Engineer: The target is a regulatory protein from Gammaproteobacteria, possibly just one domain of it. The site spans helices and neighboring loops, and the binder is an antibody Fv, with heavy (HC) and light (LC) chains each numbered sequentially.

The target sequence is: MNTAFQSLVDHFGGQLQTAEALNVNQGAVSNWVRGKHGMSPAVALRAEKLTEGAFTRYQLCPSVFETPPQDEVAS

The starting design is: VH: QVQLVQSGAEVKKPGASVKVSCKASGYNFHFQLMHWVRQAPGQGLEWMGRIIGNNGNVKYAPRLQDRVTMTRDTSTSTVYMELSSLRSEDTAVYYCASFNFALAYWGQGTTVTVSS VL: DVVMTQSPLSLPVTLGQPASISCKSSQSMVDRFELLSFNWFQQRPGQSPRRLIYQVSKRDPGVPDRFSGSGSGTDFTLKISRVEAEDVGVYYCLQNFDGVYLFGQGTRLEIK

The predicted pose of the binder on its target:
Amino acid sequence: MNTAFQSLVDHFGGQLQTAEALNVNQGAVSNWVRGKHGMSPAVALRAEKLTEGAFTRYQLCPSVFETPPQDEVAS
Amino acid sequence: QVQLVQSGAEVKKPGASVKVSCKASGYNFHFQLMHWVRQAPGQGLEWMGRIIGNNGNVKYAPRLQDRVTMTRDTSTSTVYMELSSLRSEDTAVYYCASFNFALAYWGQGTTVTVSS
Amino acid sequence: DVVMTQSPLSLPVTLGQPASISCKSSQSMVDRFELLSFNWFQQRPGQSPRRLIYQVSKRDPGVPDRFSGSGSGTDFTLKISRVEAEDVGVYYCLQNFDGVYLFGQGTRLEIK
């Protein structure tokens, strides 16, 4: 169970809507929420842009992106 | 379920400030954008800006950025819009709204009247 | 500075006839995700706005299928296949340009 990805799904209004907005299949979204697979760096950048920074690349893909300077973390 | 409830009507004099509130319920505004949109009598919709619930980051319409301030209180799920140096042309109905991809919710509107 | 321009501004229509409303941006979209932020809103007399269409062509829940949206680039269209009395109101397009949202000036639909 991954609360960050469930919050992202809630932002877009459902798993199907998230998949359509981010141009991924719904199975990928389900796997993020269930913790089966992480989000790719490219999709994390798209999600950050589409949510206007409500969700950041650092939150969505921490394995690739370095944590930003500590006083500027947006989420 | 989702309800955006705004504060009541305001009457102000030119040069004053007004602060309108918008309380969200049934809605986790923490990861959402809350927009403010106004409509002068007989006129169209004008986007004023938006605030992001979790970090408080704002984006303002360029025409209003010197006079508008948006804030939020996460403990009460409430956002605020403050407009300073009021003029008669600021007389309008002020709406809060949350719209993203599949979701769109609007408050009931708050009438602000600026008259001498 | 980007402007969203609607036409016509006033649209008298006979009941049961089609209606078409245009919205044009002064700048082309930078990428496809900005295009996907295009919306149409309806405001009936005395009411808060309600969204009809999101992502250019997708209807919000409860919106009748006589409403359809289309477009790309700078040109977007809202169509009503058969106008009904409850369709009276003002229609607005909305677009997000790099976090700045811009409404069209509105199209007033009336039954003649």

Analyst: Every structure and binding effect here is a computed prediction, with nothing measured.

Engineer: Consider LC M29L, in CDR-L1, where Met29 has no lasting target contact. Does it raise, lower, or preserve binding?

Analyst: It preserves predicted binding. Leucine also stays off the target, so the parent sequence, our best so far, stands.

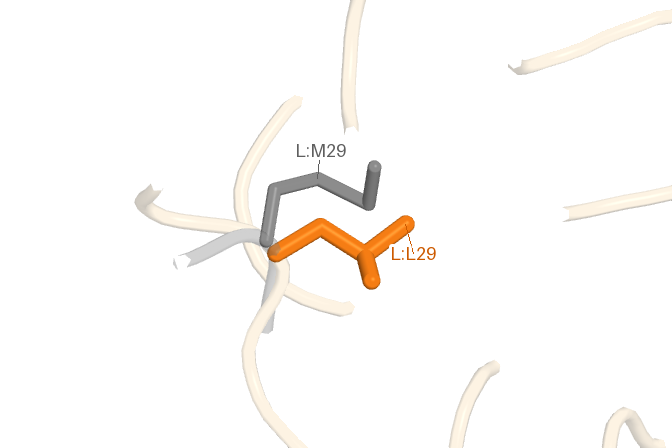
LC M29L has no target residue near enough to draw; close-ups show old side chains gray, new ones orange and target residues blue. Each close-up shows one of several predicted models, with close polar atoms joined by dashes; a bond that most other predictions lack is treated as absent in the text.

Engineer: LC Phe33, in the same loop, rests against target Arg46 and Leu50. Does F33Y improve complementarity?

Analyst: No, modelled binding is unchanged. Tyrosine keeps those contacts and adds target Lys49, while LC Arg32 loses target Asn23. The shared ring probably does the work, and phenylalanine stays.

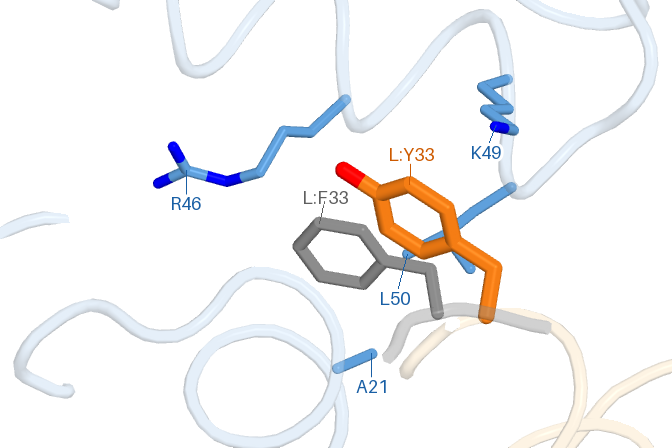
LC F33Y with target Ala21, Arg46, Lys49 and Leu50.

Engineer: HC Asn100, in CDR-H3, hydrogen-bonds to the backbone of target His11. If N100R were the only difference from the parent sequence, would binding remain the same?

Analyst: No, it is predicted to decrease, so asparagine stays. The mutant cannot be placed reliably; arginine may be too long for a spot so near the target backbone.

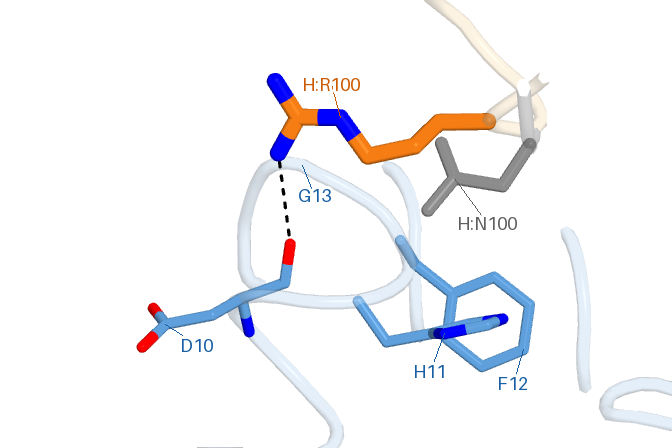
HC N100R with target Asp10, His11, Phe12 and Gly13.

Engineer: Consider HC R50V, in CDR-H2, where Arg50 forms a salt bridge with target Glu52. What happens to binding?

Analyst: Predicted binding falls sharply, with no dependable binding geometry. Short, uncharged valine presumably leaves the glutamate without its countercharge. Arginine stays.

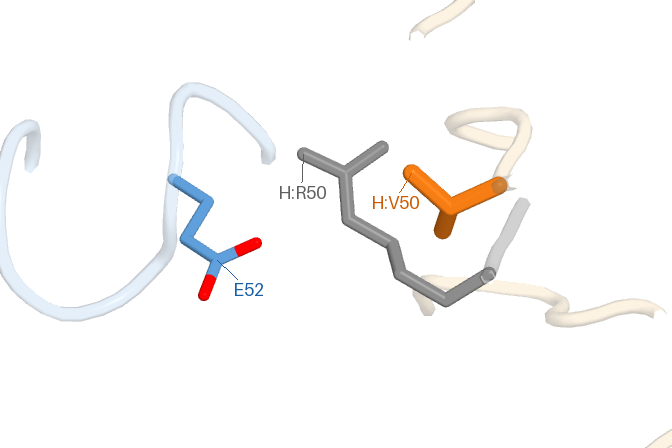
HC R50V with target Glu52.

Engineer: Back to LC Phe33, against target Arg46 and Leu50. Does F33W improve the fit?

Analyst: No, computed binding is about the same. Tryptophan keeps only Leu50, and HC Leu103 loses target Gly13. The larger ring seems tolerated, but is not adopted.

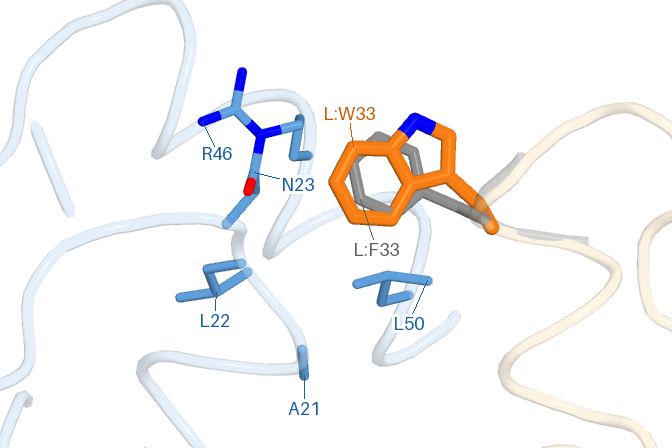
LC F33W with target Ala21, Leu22, Asn23, Arg46 and Leu50.

Engineer: HC Gln32 touches target His11, HC Asn100 bonds to its backbone, and LC Tyr101 lies against and hydrogen-bonds to target Glu52. With HC Q32S/N100T and LC Y101H, would binding remain the same?

Analyst: Yes, by prediction, so none is kept. Ser32 loses contact, Thr100 touches His11 without the bond, and His101 still bonds to Glu52. HC Leu33 gains target Ala54, while the Gly13 and Asn23 contacts disappear. Asn100's bond looks dispensable, though combined swaps can mask one another.

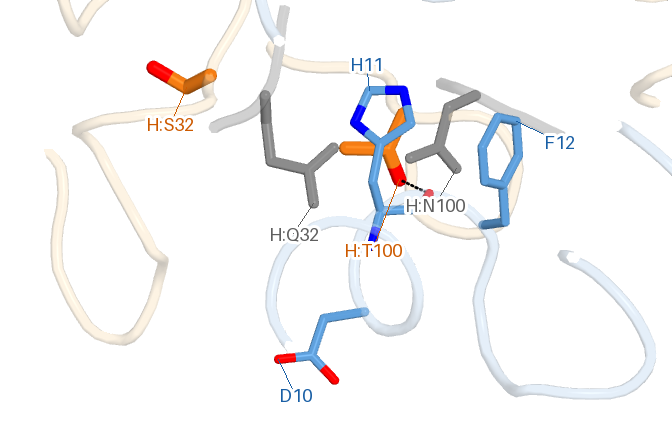
HC Q32S/N100T with target Asp10, His11 and Phe12.

Engineer: Consider HC Q32S/N54D/F101L. Gln32 touches target His11, Asn54 bonds to the target backbone at Ala54, and Phe101 nestles against target Phe12, Ala21 and Leu50. Which way does binding go?

Analyst: Down, in the prediction, and the mutant is dropped. Its placement is too uncertain to read contacts. Aspartate lacks asparagine's hydrogen-bond donor and leucine covers less surface than phenylalanine, but this mutant cannot apportion blame.

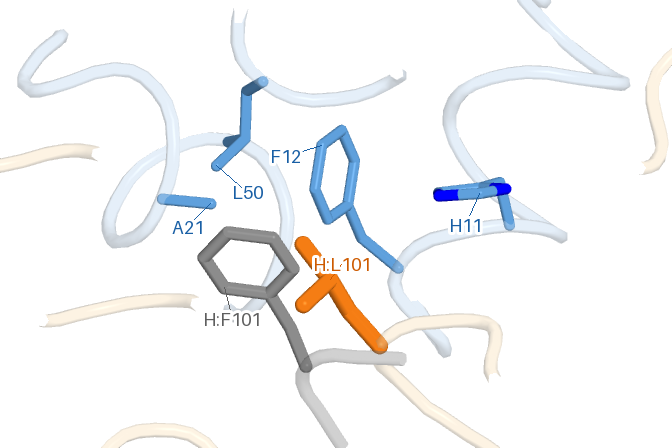
HC F101L with target His11, Phe12, Ala21 and Leu50.

Engineer: HC Leu103, in CDR-H3, lies against target Gly13. Does L103I improve complementarity?

Analyst: No, predicted binding is unchanged. Isoleucine loses Gly13 and LC Arg32 loses target Asn23, suggesting neither contact matters much. Leucine stays.

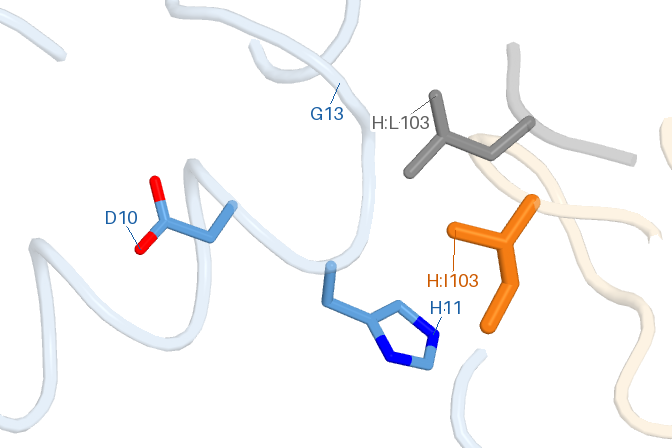
HC L103I with target Asp10, His11 and Gly13.

Engineer: HC Phe31 sits against target Ser7 and Phe55, with a backbone hydrogen bond to His11. LC Arg32 touches target Asn23, and LC Phe38 has no regular contact. With HC F31Y and LC R32E/F38L, would binding remain the same?

Analyst: Yes, as modelled. Tyr31 keeps phenylalanine's contacts, as a similar ring might. Glu32 and Leu38 stay off the target, and HC Leu103 loses target Gly13. The parent sequence stands.

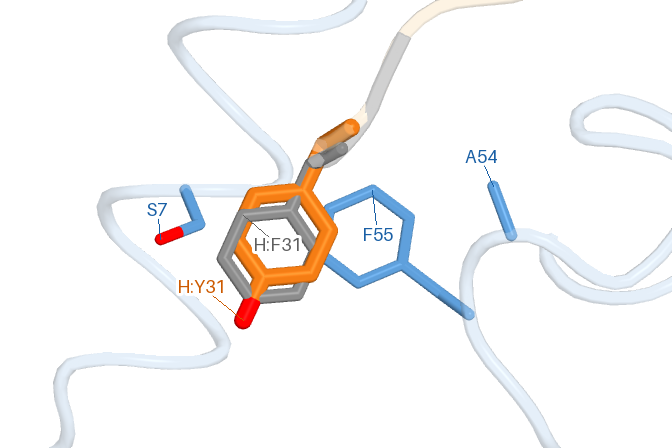
HC F31Y with target Ser7, Ala54 and Phe55.

Engineer: Consider HC N100P, again replacing the asparagine bonded to target His11. Does it raise, lower, or preserve binding?

Analyst: It lowers predicted binding greatly, leaving no trustworthy placement, and is discarded. Since threonine was tolerated without that bond, the likelier problem is proline's rigid ring distorting CDR-H3.

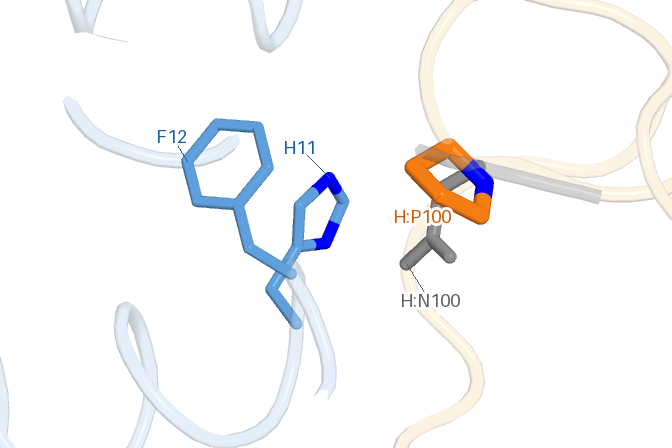
HC N100P with target His11 and Phe12.

Engineer: HC His30 has no lasting contact, HC Phe31 meets target Ser7, Phe55 and His11, and LC Gly99 only grazes target Glu52. Does HC H30Y/F31Y with LC G99S improve complementarity?

Analyst: Yes, predicted binding improves, and this mutant becomes the parent sequence. Tyr30 stays off the target, Tyr31 keeps the old contacts, and HC Leu103 loses target Gly13. Ser99, in CDR-L3, now hydrogen-bonds to Glu52. A hydroxyl donating to that carboxylate is a plausible cause, but no swap is isolated.

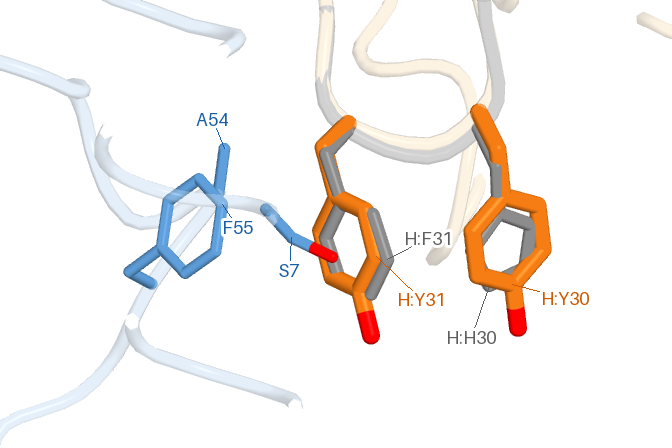
HC H30Y/F31Y with target Ser7, Ala54 and Phe55.

Engineer: HC Ala104, in CDR-H3, makes no regular target contact. If A104D were the only difference, would binding remain the same?

Analyst: No, it is predicted to increase, and the swap is carried forward. Aspartate does not engage the target either, so contacts do not explain the gain.

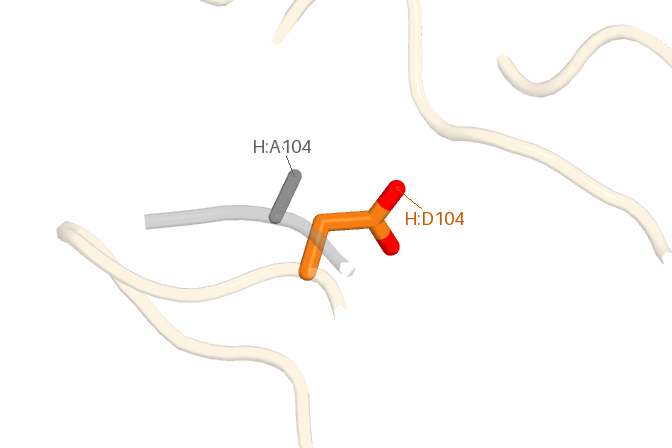
HC A104D, with no target residue near enough to draw.

Engineer: Consider HC F99M, in the same loop, where Phe99 also stays off the target. What does binding do?

Analyst: Computed binding rises, and Met99 joins the parent sequence. Again there is no new contact; a more flexible side chain may let the loop settle, but that is conjecture.

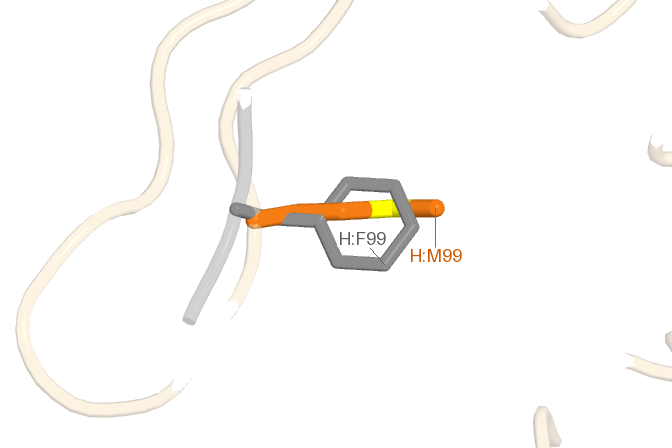
HC F99M, with no target residue near enough to draw.

Engineer: LC Phe33 now lies against target Lys49 and Leu50. Does F33W improve the fit in this setting?

Analyst: No, predicted binding is unchanged. Tryptophan meets the same residues, so extra ring area apparently adds nothing. Phenylalanine stays.

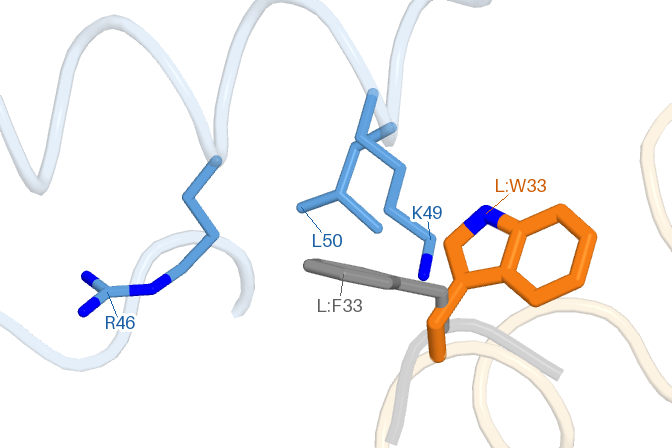
LC F33W with target Arg46, Lys49 and Leu50.

Engineer: LC Tyr101, in CDR-L3, leans on target Glu52 and hydrogen-bonds to it. With Y101K alone, would binding remain the same?

Analyst: No, it is expected to decrease, so tyrosine stays. Lysine forms a salt bridge with Glu52 and LC Arg32 regains target Asn23, but LC Asn96 and Ser99 lose their bonds to Glu52. A hydrogen-bonding ring, tyrosine or histidine, seems to suit this network better than a flexible cation.

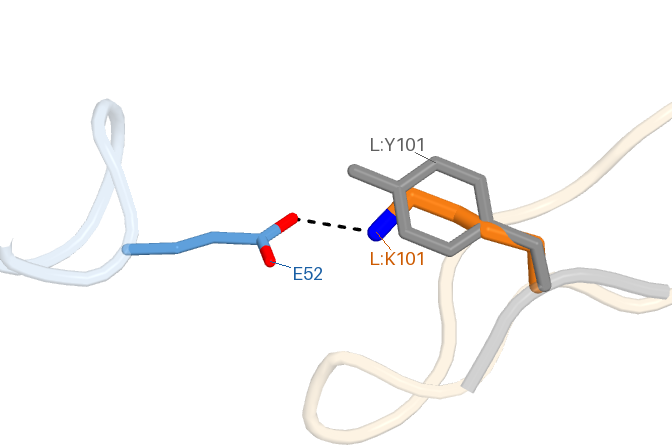
LC Y101K with target Glu52.

Engineer: Consider HC L33T, in CDR-H1, where Leu33 presses against target Glu52. Does it raise, lower, or preserve binding?

Analyst: It lowers modelled binding markedly, so leucine stays. Threonine loses the contact, and LC Asn96 loses its Glu52 bond, although HC Asn100 now touches target His11. Leucine probably braces the glutamate among its polar partners.

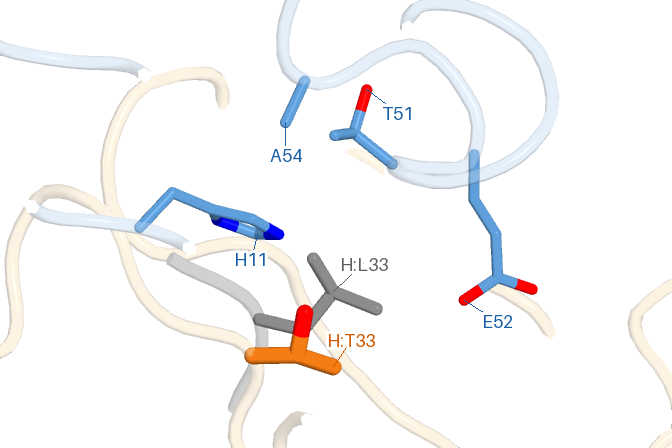
HC L33T with target His11, Thr51, Glu52 and Ala54.

Engineer: HC Asn54 bonds to the backbone of target Ala54, HC Asn57 has no lasting contact, and LC Leu36 touches target Ala21 and Leu50. Does HC N54V/N57R with LC L36I improve complementarity?

Analyst: No, predicted binding holds level, and none is kept. Val54 trades the bond for nonpolar contact with Ala54, while Arg57 and Ile36 stay off the target. LC Leu35 picks up Leu50 as LC Phe33 loses it, and LC Arg32 loses a bond to the target backbone at Glu20. Gains and losses may cancel.

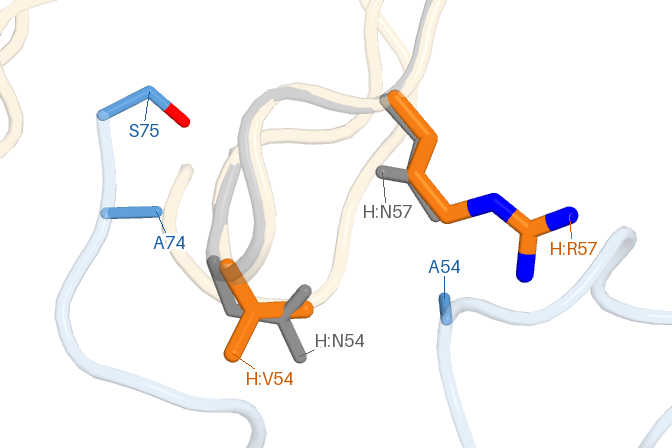
HC N54V/N57R with target Ala54, Ala74 and Ser75.

Engineer: HC Phe101 now contacts target His11, Phe12 and Leu50. If F101L were the only difference, would binding remain the same?

Analyst: No, it is predicted to drop steeply, so phenylalanine stays. Leucine retains only Phe12, suggesting that a broad ring is needed to span this largely hydrophobic patch.

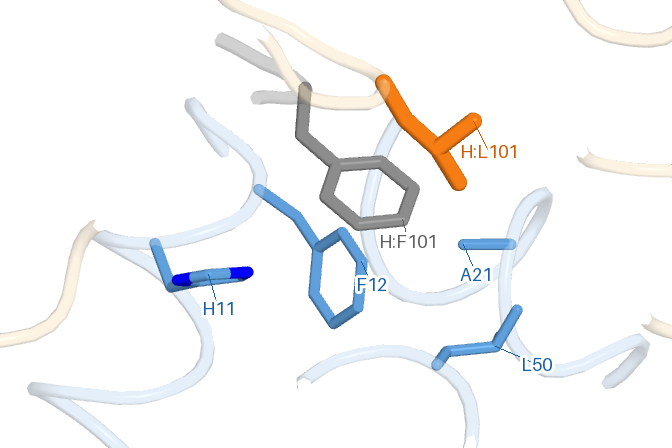
HC F101L with target His11, Phe12, Ala21 and Leu50.

Engineer: Which design comes out best overall?

Analyst: The one carrying HC H30Y/F31Y/F99M/A104D and LC G99S. Its predicted binding is far better than the start's, with moderate confidence in the interface.

Its sequence is: VH: QVQLVQSGAEVKKPGASVKVSCKASGYNFYYQLMHWVRQAPGQGLEWMGRIIGNNGNVKYAPRLQDRVTMTRDTSTSTVYMELSSLRSEDTAVYYCASMNFALDYWGQGTTVTVSS VL: DVVMTQSPLSLPVTLGQPASISCKSSQSMVDRFELLSFNWFQQRPGQSPRRLIYQVSKRDPGVPDRFSGSGSGTDFTLKISRVEAEDVGVYYCLQNFDSVYLFGQGTRLEIK

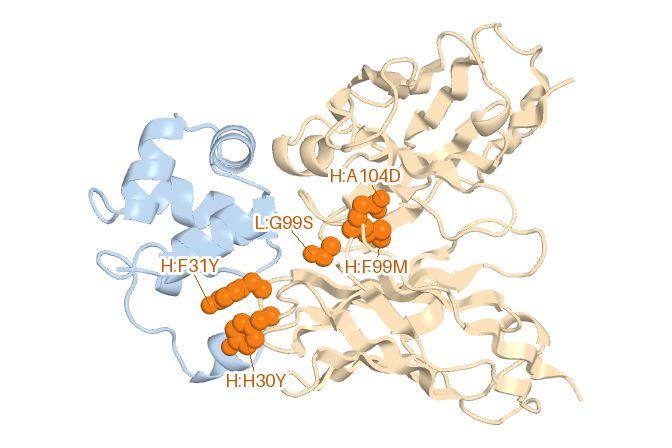
The final complex, with the target pale blue, the binder pale orange and side chains that differ from the start as orange spheres.

Engineer: What does this target want from a binder?

Analyst: The predictions favor surrounding target Glu52 with a positive charge at HC Arg50, nonpolar support from HC Leu33, and neutral hydrogen-bond donors at LC Asn96, Ser99 and Tyr101. They also favor an aromatic ring at HC Phe101, against target His11, Phe12 and Leu50. HC position 31 accepts phenylalanine or tyrosine, and LC position 33 tryptophan as well. Away from direct contact, HC Met99 and Asp104 are preferred in CDR-H3.

They disfavor shrinking HC Arg50, Leu33 or Phe101, putting arginine or proline at HC position 100, and gaining a salt bridge through lysine at LC position 101 at the expense of neighboring hydrogen bonds.